# Mutations in a minibinder against a Noviherbaspirillum phosphatase-like domain

The target was the beta-lactamase hydrolase-like protein phosphatase-like domain-containing protein from Noviherbaspirillum.

Target sequence, possibly a single domain: MTATVTPIDDKFCVAPQLRPEELADIARMGFRSVINNRPDGEGGAEQPQNALLESAASAAGIAYAYLPVNPRAIDQEAVDRMRKLVETLPTPILAFCRSGARSTALYRLAMEQAKGGQADV

Starting binder sequence: QNLFGKKLSEASKEERRELAKQFYEYFKKKFGEELAKKYEKLIFKFFDEIAERGYSTADILKEEDPDITDEEVFNVLDLIFKGFVKRLEAKQ

Backbone model:
Amino acid sequence: MTATVTPIDDKFCVAPQLRPEELADIARMGFRSVINNRPDGEGGAEQPQNALLESAASAAGIAYAYLPVNPRAIDQEAVDRMRKLVETLPTPILAFCRSGARSTALYRLAMEQAKGGQADV
Amino acid sequence: QNLFGKKLSEASKEERRELAKQFYEYFKKKFGEELAKKYEKLIFKFFDEIAERGYSTADILKEEDPDITDEEVFNVLDLIFKGFVKRLEAKQ
């Protein structure tokens, strides 16, 4: 099973919901970090729990961060936390949620704000 | 509900002005009339010149969640607008 990835730029890609068994493939593709933007329970029983994905990432040698965000309630705190993850995690980074859209929005918001410097420059 | 029944990234200059008027009313409702008047010119400049990437981002979210409301879309555009204002104020 091969994860579907969409590049946003040369250091950051997004994907729909990952499964634990895909993390070995993610490592083989060269990704050094994974960000999970999908809150546990959003997709019901079929959605893999964050803890299982974190364990699979650890077993594959991939850095892992859980930043759950409701796509209808994106706020400045979520954008700030996303920016810090993008700035500190080993690249390339793969972020995922249900479809990749929320991860794309978060990344764009974080990077647009970074272009003008820090929020309180 | 979609603000124009189509992708925001395809908005004409006239539609962008209408979006700016609607955002001004959203901003006034959320933050008060005094602050809205203070930023009125910047809001219209933002929607005319800067917001295209914000429109694209909002379109991505609207495609994923068709039930997203105009207010929730404006929340995303507001996050981008605040960054724009901070960058302008930092240059002063």
């Amino acid at each position: 099973m091969t994860a579907t990835v969409t590049p946003i730029d040369d250091k950051f890609c997004v994907a729909p919901q990952l499964r634990p068994e895909e993390l070995a493939d993610i490592a083989r593709m060269g990704f050094r970090s994974v960000i999970n933007n999908r809150p546990d329970g959003e997709g019901g029983a079929e959605q893999p729990q964050n803890a299982l994905l974190e364990s699979a990432a650890s077993a594959a040698g991939i850095a892992y961060a859980y930043l759950p965000v409701n796509p209808r309630a994106i706020d400045q705190e979520a954008v700030d936390r996303m920016r810090k993850l993008v700035e500190t995690l080993p690249t390339p980074i793969l972020a995922f949620c249900r479809s990749g859209a929320r991860s794309t929005a978060l990344y764009r918001l974080a990077m647009e704000q970074a272009k003008g410097g820090q929020a309180d420059v | 509900q979609n603000l124009f029944g189509k992708k925001l990234s395809e908005a004409s200059k006239e539609e962008r002005r209408e979006l700016a008027k609607q955002f001004y009313e959203y901003f006034k409702k959320k933050f008060g009339e005094e602050l809205a008047k203070k930023y009125e010119k910047l809001i219209f400049k933002f929607f005319d010149e800067i917001a295209e990437r914000g429109y694209s981002t909002a379109d991505i979210l609207k495609e994923e969640d068709p039930d997203i409301t105009d207010e929730e879309v404006f929340n995303v555009l507001d996050l981008i607008f605040k960054g724009f204002v901070k960058r302008l104020e930092a240059k002063q």

All structures were computed models, and the binding outcomes drawn from them were predictions rather than measurements.

## E89L

With E89L, the binder was predicted to bind much as the starting design did. Neither residue at this helix 5 position touched the target consistently, and a lost contact between binder V76 and target L109 carried no evident cost. The starting design remained the parent, on which the next candidate was built.

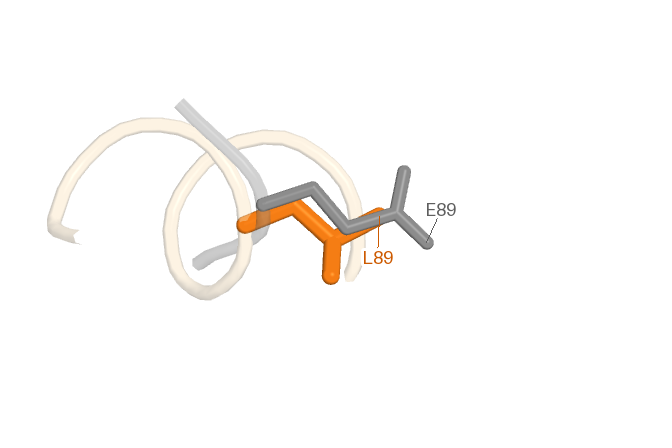
E89L, with the old side chain gray and the new one orange; target residues, blue in close-ups, were too distant to be drawn here. The close-ups each come from a single predicted structure, whose polar contacts are dashed; the description keeps to bonds found in a majority of the models.

## E64F

For predicted binding, E64F was detrimental. The helix 4 glutamate had formed a salt bridge and a backbone hydrogen bond with target R98, hydrogen-bonded to target S99 and rested against target A101. The phenylalanine candidate could not be placed reliably, plausibly because a bulky, nonpolar ring could not replace the carboxylate.

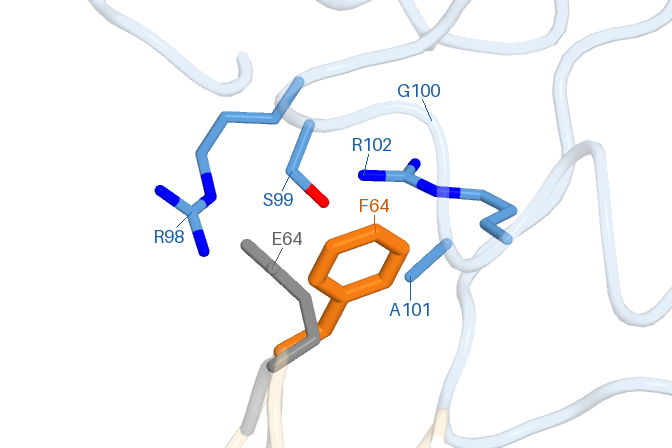
E64F, overlaid on the parent's pose, with target R98 through R102.

## E64D

After E64D, the binder was expected to bind far more tightly, and this candidate became the parent. Aspartate kept the salt bridge, both hydrogen bonds and the contact with target A101. Elsewhere, target E112 exchanged binder R53 for R87 as its salt-bridge partner, and binder S56 lost a hydrogen bond to target R108. The shorter side chain may have seated helix 4 more favorably.

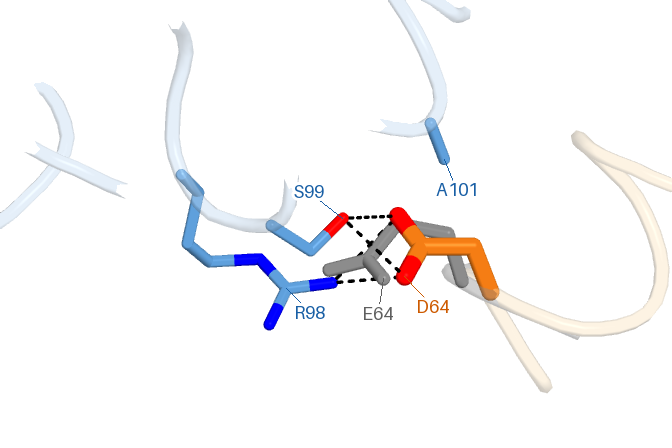
E64D with target R98, S99 and A101.

## D64N

Predicted affinity fell sharply from the parent's with D64N. Asparagine preserved the hydrogen bonds and the packing against target A101, but not the salt bridge to target R98. Since the two side chains are nearly the same size, the result pointed to a need for negative charge.

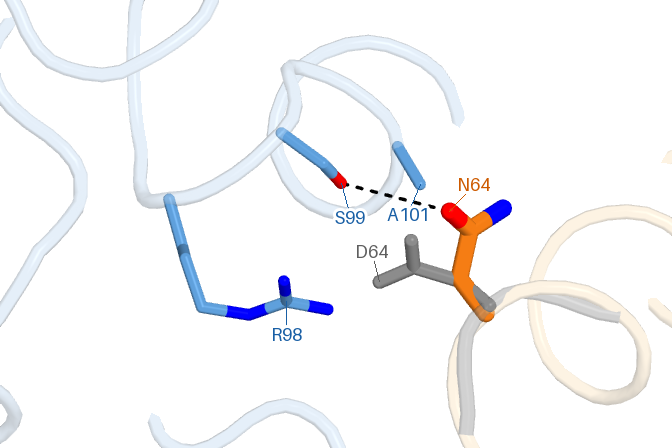
D64N with target R98, S99 and A101.

## R87I

Carrying R87I, the binder was impaired in modelled binding. The helix 5 arginine had paired with target E112, whereas isoleucine lay against target G116 and Q118. Nonpolar contact there apparently did not repay the lost salt bridge.

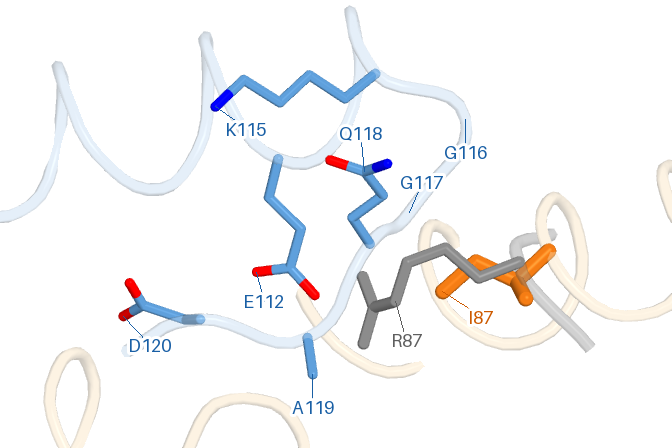
R87I with target E112 and K115 through D120.

## T57D

With T57D, the binder was predicted to bind far less avidly. The helix 4 threonine had packed against target A105; aspartate instead formed a salt bridge with target R108, and the binder shifted. Binder D64 and D65 lost their salt bridges to target R98 and R72, respectively, and binder N75 lost its hydrogen bond to the backbone of target I74. The new ion pair seemed to come at the expense of established ones.

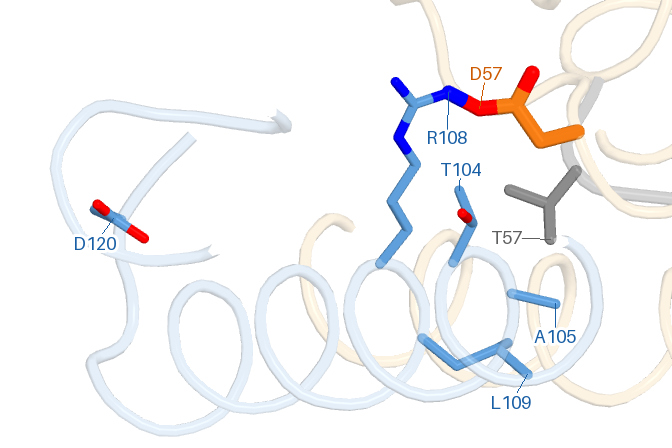
T57D with target T104, A105, R108 and L109.

## T57N

In terms of computed binding, T57N was strongly detrimental. No dependable pose emerged, although asparagine is uncharged. Taken with T57D, this suggested that the surface at target A105 suited threonine's compact branch and methyl group better than a more polar side chain.

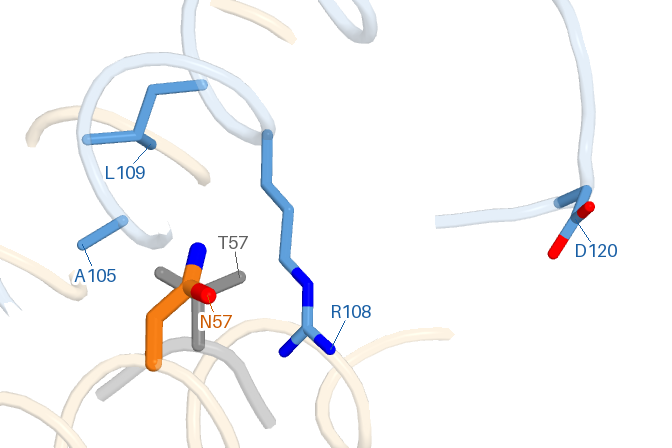
T57N with target A105, R108, L109 and D120.

## L79W

After L79W, the binder was expected to bind much more loosely. The helix 5 leucine had nestled among target I74, D75, Q76 and L109, with a backbone hydrogen bond to target Q113. Tryptophan reached target V79 and hydrogen-bonded to the backbone of target I74, but gave up L109 and Q113. The binder also moved, breaking the salt bridge from its D64 to target R98. The indole was probably too large for the original arrangement.

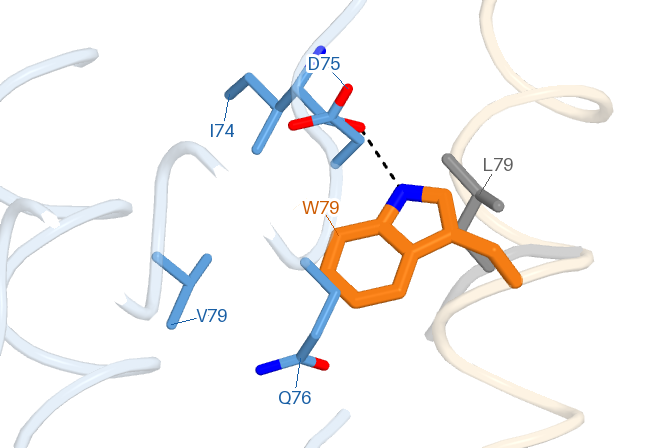
L79W, with the parent overlaid on the new pose, beside target I74, D75, Q76 and V79.

## E72V

E72V left predicted affinity far below the parent's. The binder's helix 5 glutamate had lain against target R72 and formed a salt bridge with it, while valine touched only target P71. Removing a countercharge for the arginine was the likely cause.

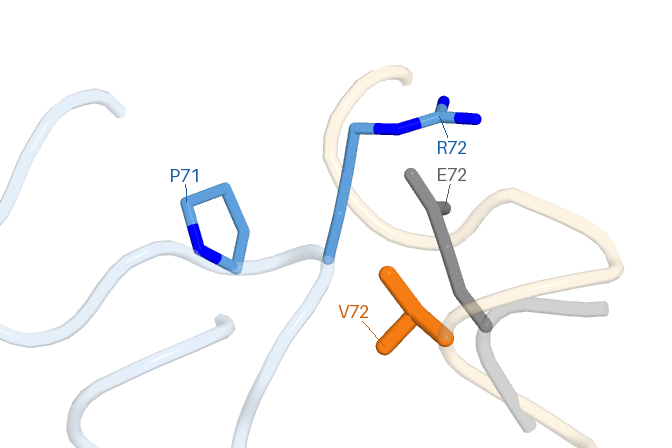
E72V, with the parent overlaid on the new pose, beside target P71 and R72.

## K86H

Carrying K86H, the binder was essentially unchanged in predicted binding, and the parent was retained. The helix 5 lysine had only grazed target Q113, and histidine rested on target G117. Neither contact appeared to matter much.

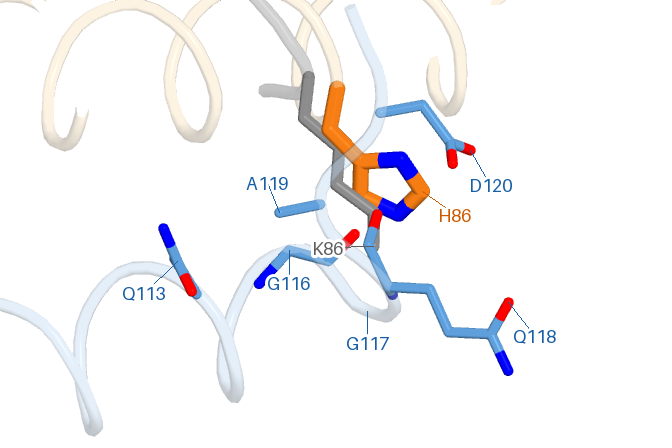
K86H with target Q113 and G116 through D120.

## E49L

With E49L, the binder was computed to bind about as before, and the mutation was not kept. Both side chains reached from helix 3 to target V121, a contact seemingly indifferent to their charge.

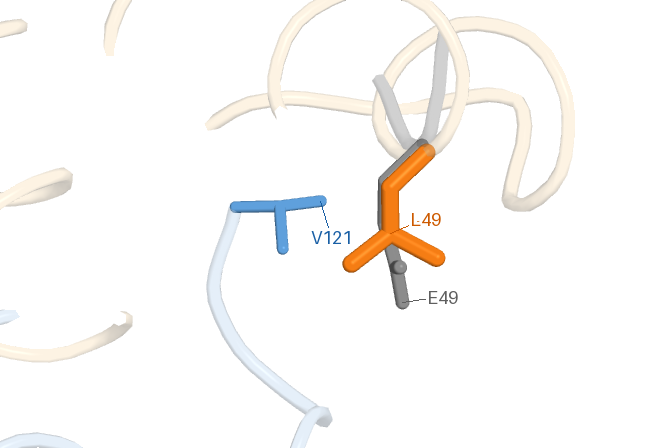
E49L with target V121.

## I68L

For predicted binding, I68L was beneficial, and it joined E64D in the parent. In the loop between helices 4 and 5, isoleucine had merely brushed target R72, whereas leucine packed against it. Moving the branch point outward may have improved the fit against the arginine's aliphatic stem.

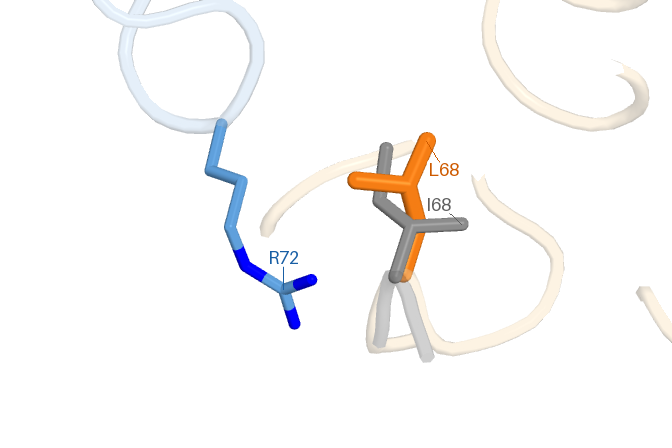
I68L with target R72.

## D64E

After D64E, the binder was predicted to bind far more loosely. The restored glutamate still paired with target R98, hydrogen-bonded to target S99 and touched target A101, so the contacts alone did not explain the loss. The reversion nevertheless supported a preference for the shorter acid, now in the presence of binder L68.

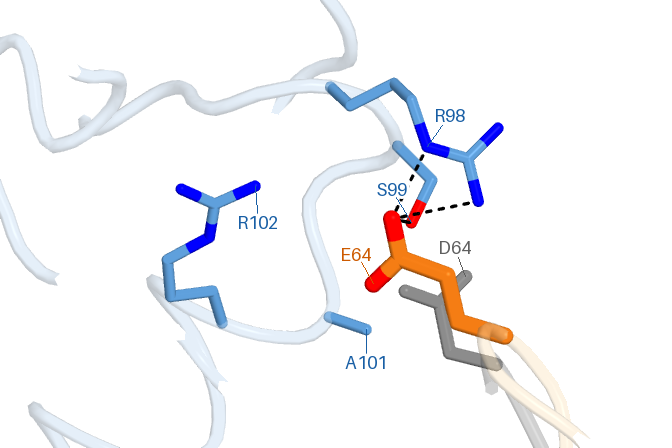
D64E with target R98, S99, A101 and R102.

## I60D

Modelled affinity diminished relative to the parent with I60D. This helix 4 position traded packing against target A101 for a salt bridge with target R108. As at binder position 57, pairing with that arginine appeared a poor substitute for nonpolar contact.

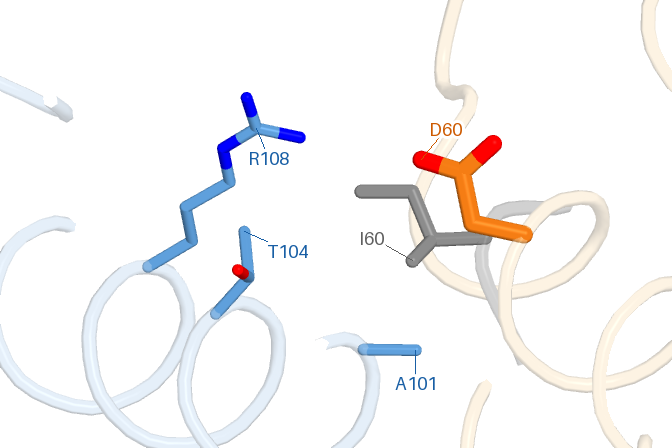
I60D with target A101, T104 and R108.

## L79A

Carrying L79A, the binder was severely impaired in predicted binding, and its placement became uncertain. A methyl group presumably could not span the surface from target I74 to L109 as leucine had. Together with L79W, this implied a need for intermediate size.

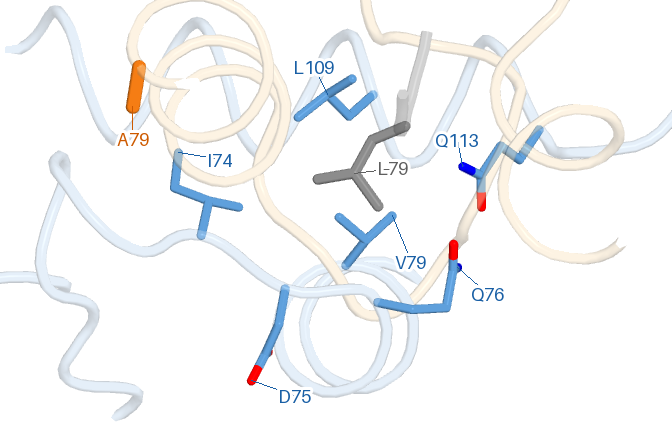
L79A, overlaid on the parent's pose, with target I74, D75, Q76, V79, L109 and Q113.

## D67I

With D67I, the binder was expected to bind far less avidly. The loop aspartate had made a backbone hydrogen bond to target R72, and the candidate yielded no trustworthy pose. A backbone bond needs no particular side chain, so the effect may have been indirect, with the β-branched isoleucine disfavoring the loop's shape.

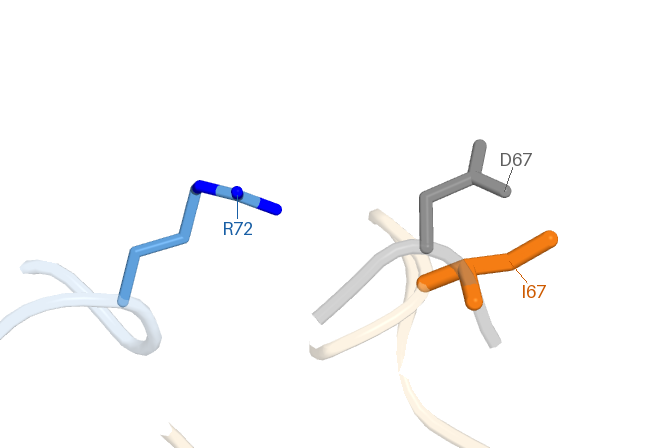
D67I with target R72.

## L61R

As far as modelled binding went, L61R was highly detrimental. The helix 4 leucine had sat against target A105, and with arginine no bound arrangement could be assigned with confidence. A long cationic side chain was probably ill suited to a nonpolar patch flanked by target arginines.

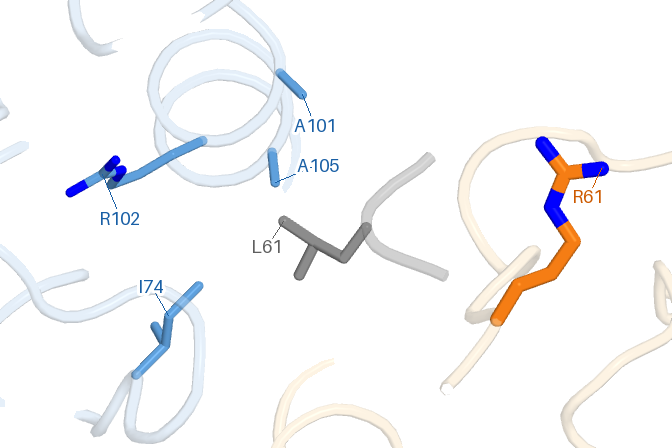
L61R, overlaid on the parent's pose, with target I74, A101, R102 and A105.

## E72N

After E72N, the binder was predicted to bind much more weakly. Glutamate had paired with target R72, whereas the asparagine candidate lacked a reliable pose. Polar and nonpolar replacements had now both fared badly, suggesting that glutamate's charge, its reach or both were needed.

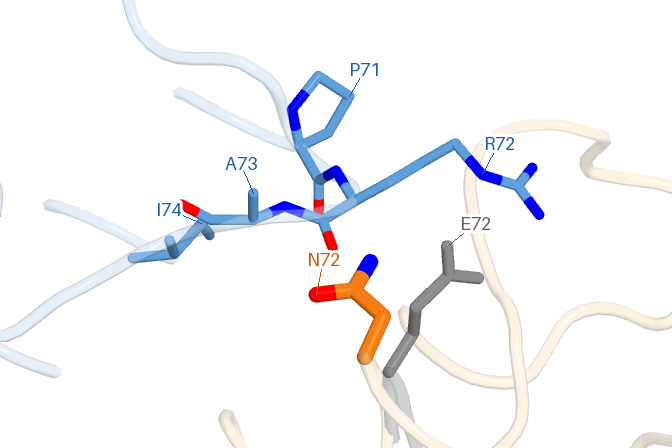
E72N, overlaid on the parent's pose, with target P71 through I74.

## I80E

Predicted affinity improved over the parent with I80E, and the mutation was kept. The helix 5 isoleucine had touched target L109 and V121; glutamate retained only L109, which binder T57 now also reached. No new salt bridge appeared, and the contacts offered no clear explanation for the gain.

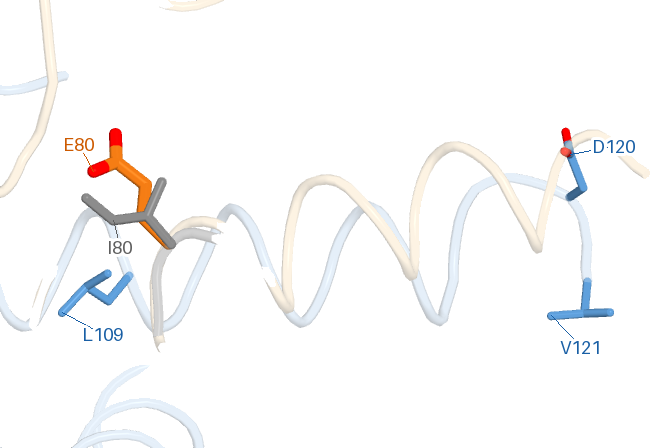
I80E with target L109, D120 and V121.

## E64D, I68L and I80E together

The best design overall carried these three mutations and was predicted to bind far better than the starting design, with a confidently modelled interface.

Final binder sequence: QNLFGKKLSEASKEERRELAKQFYEYFKKKFGEELAKKYEKLIFKFFDEIAERGYSTADILKEDDPDLTDEEVFNVLDLEFKGFVKRLEAKQ

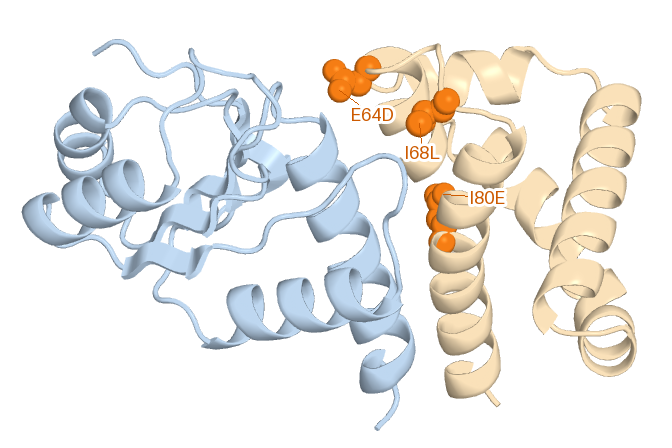
The final complex, with the target pale blue, the binder pale orange and the side chains changed by E64D, I68L and I80E as orange spheres.

The predictions favored a binder that met two target arginines with well-placed acids. At target R98 and S99, binder position 64 called for aspartate, apparently for both its charge and its short reach. Target R72 was best served by binder E72, together with D65, the backbone hydrogen bond from D67 and a leucine at position 68. Farther along helix 5, arginine was preferred to isoleucine at position 87, opposite target E112.

Between these charged sites, the models favored closely fitted packing: binder T57, I60 and L61 against target A101 and A105, and a medium-sized leucine at binder position 79 between target I74 and L109. Glutamate outperformed isoleucine at binder position 80 for unclear reasons, while positions 49, 86 and 89 tolerated the substitutions tried. The predictions argued against neutralizing the binder's acids at 64, 67 or 72, lengthening D64, greatly enlarging or shrinking L79, and placing charged or more polar side chains at 57, 60 or 61, even where a salt bridge to target R108 resulted.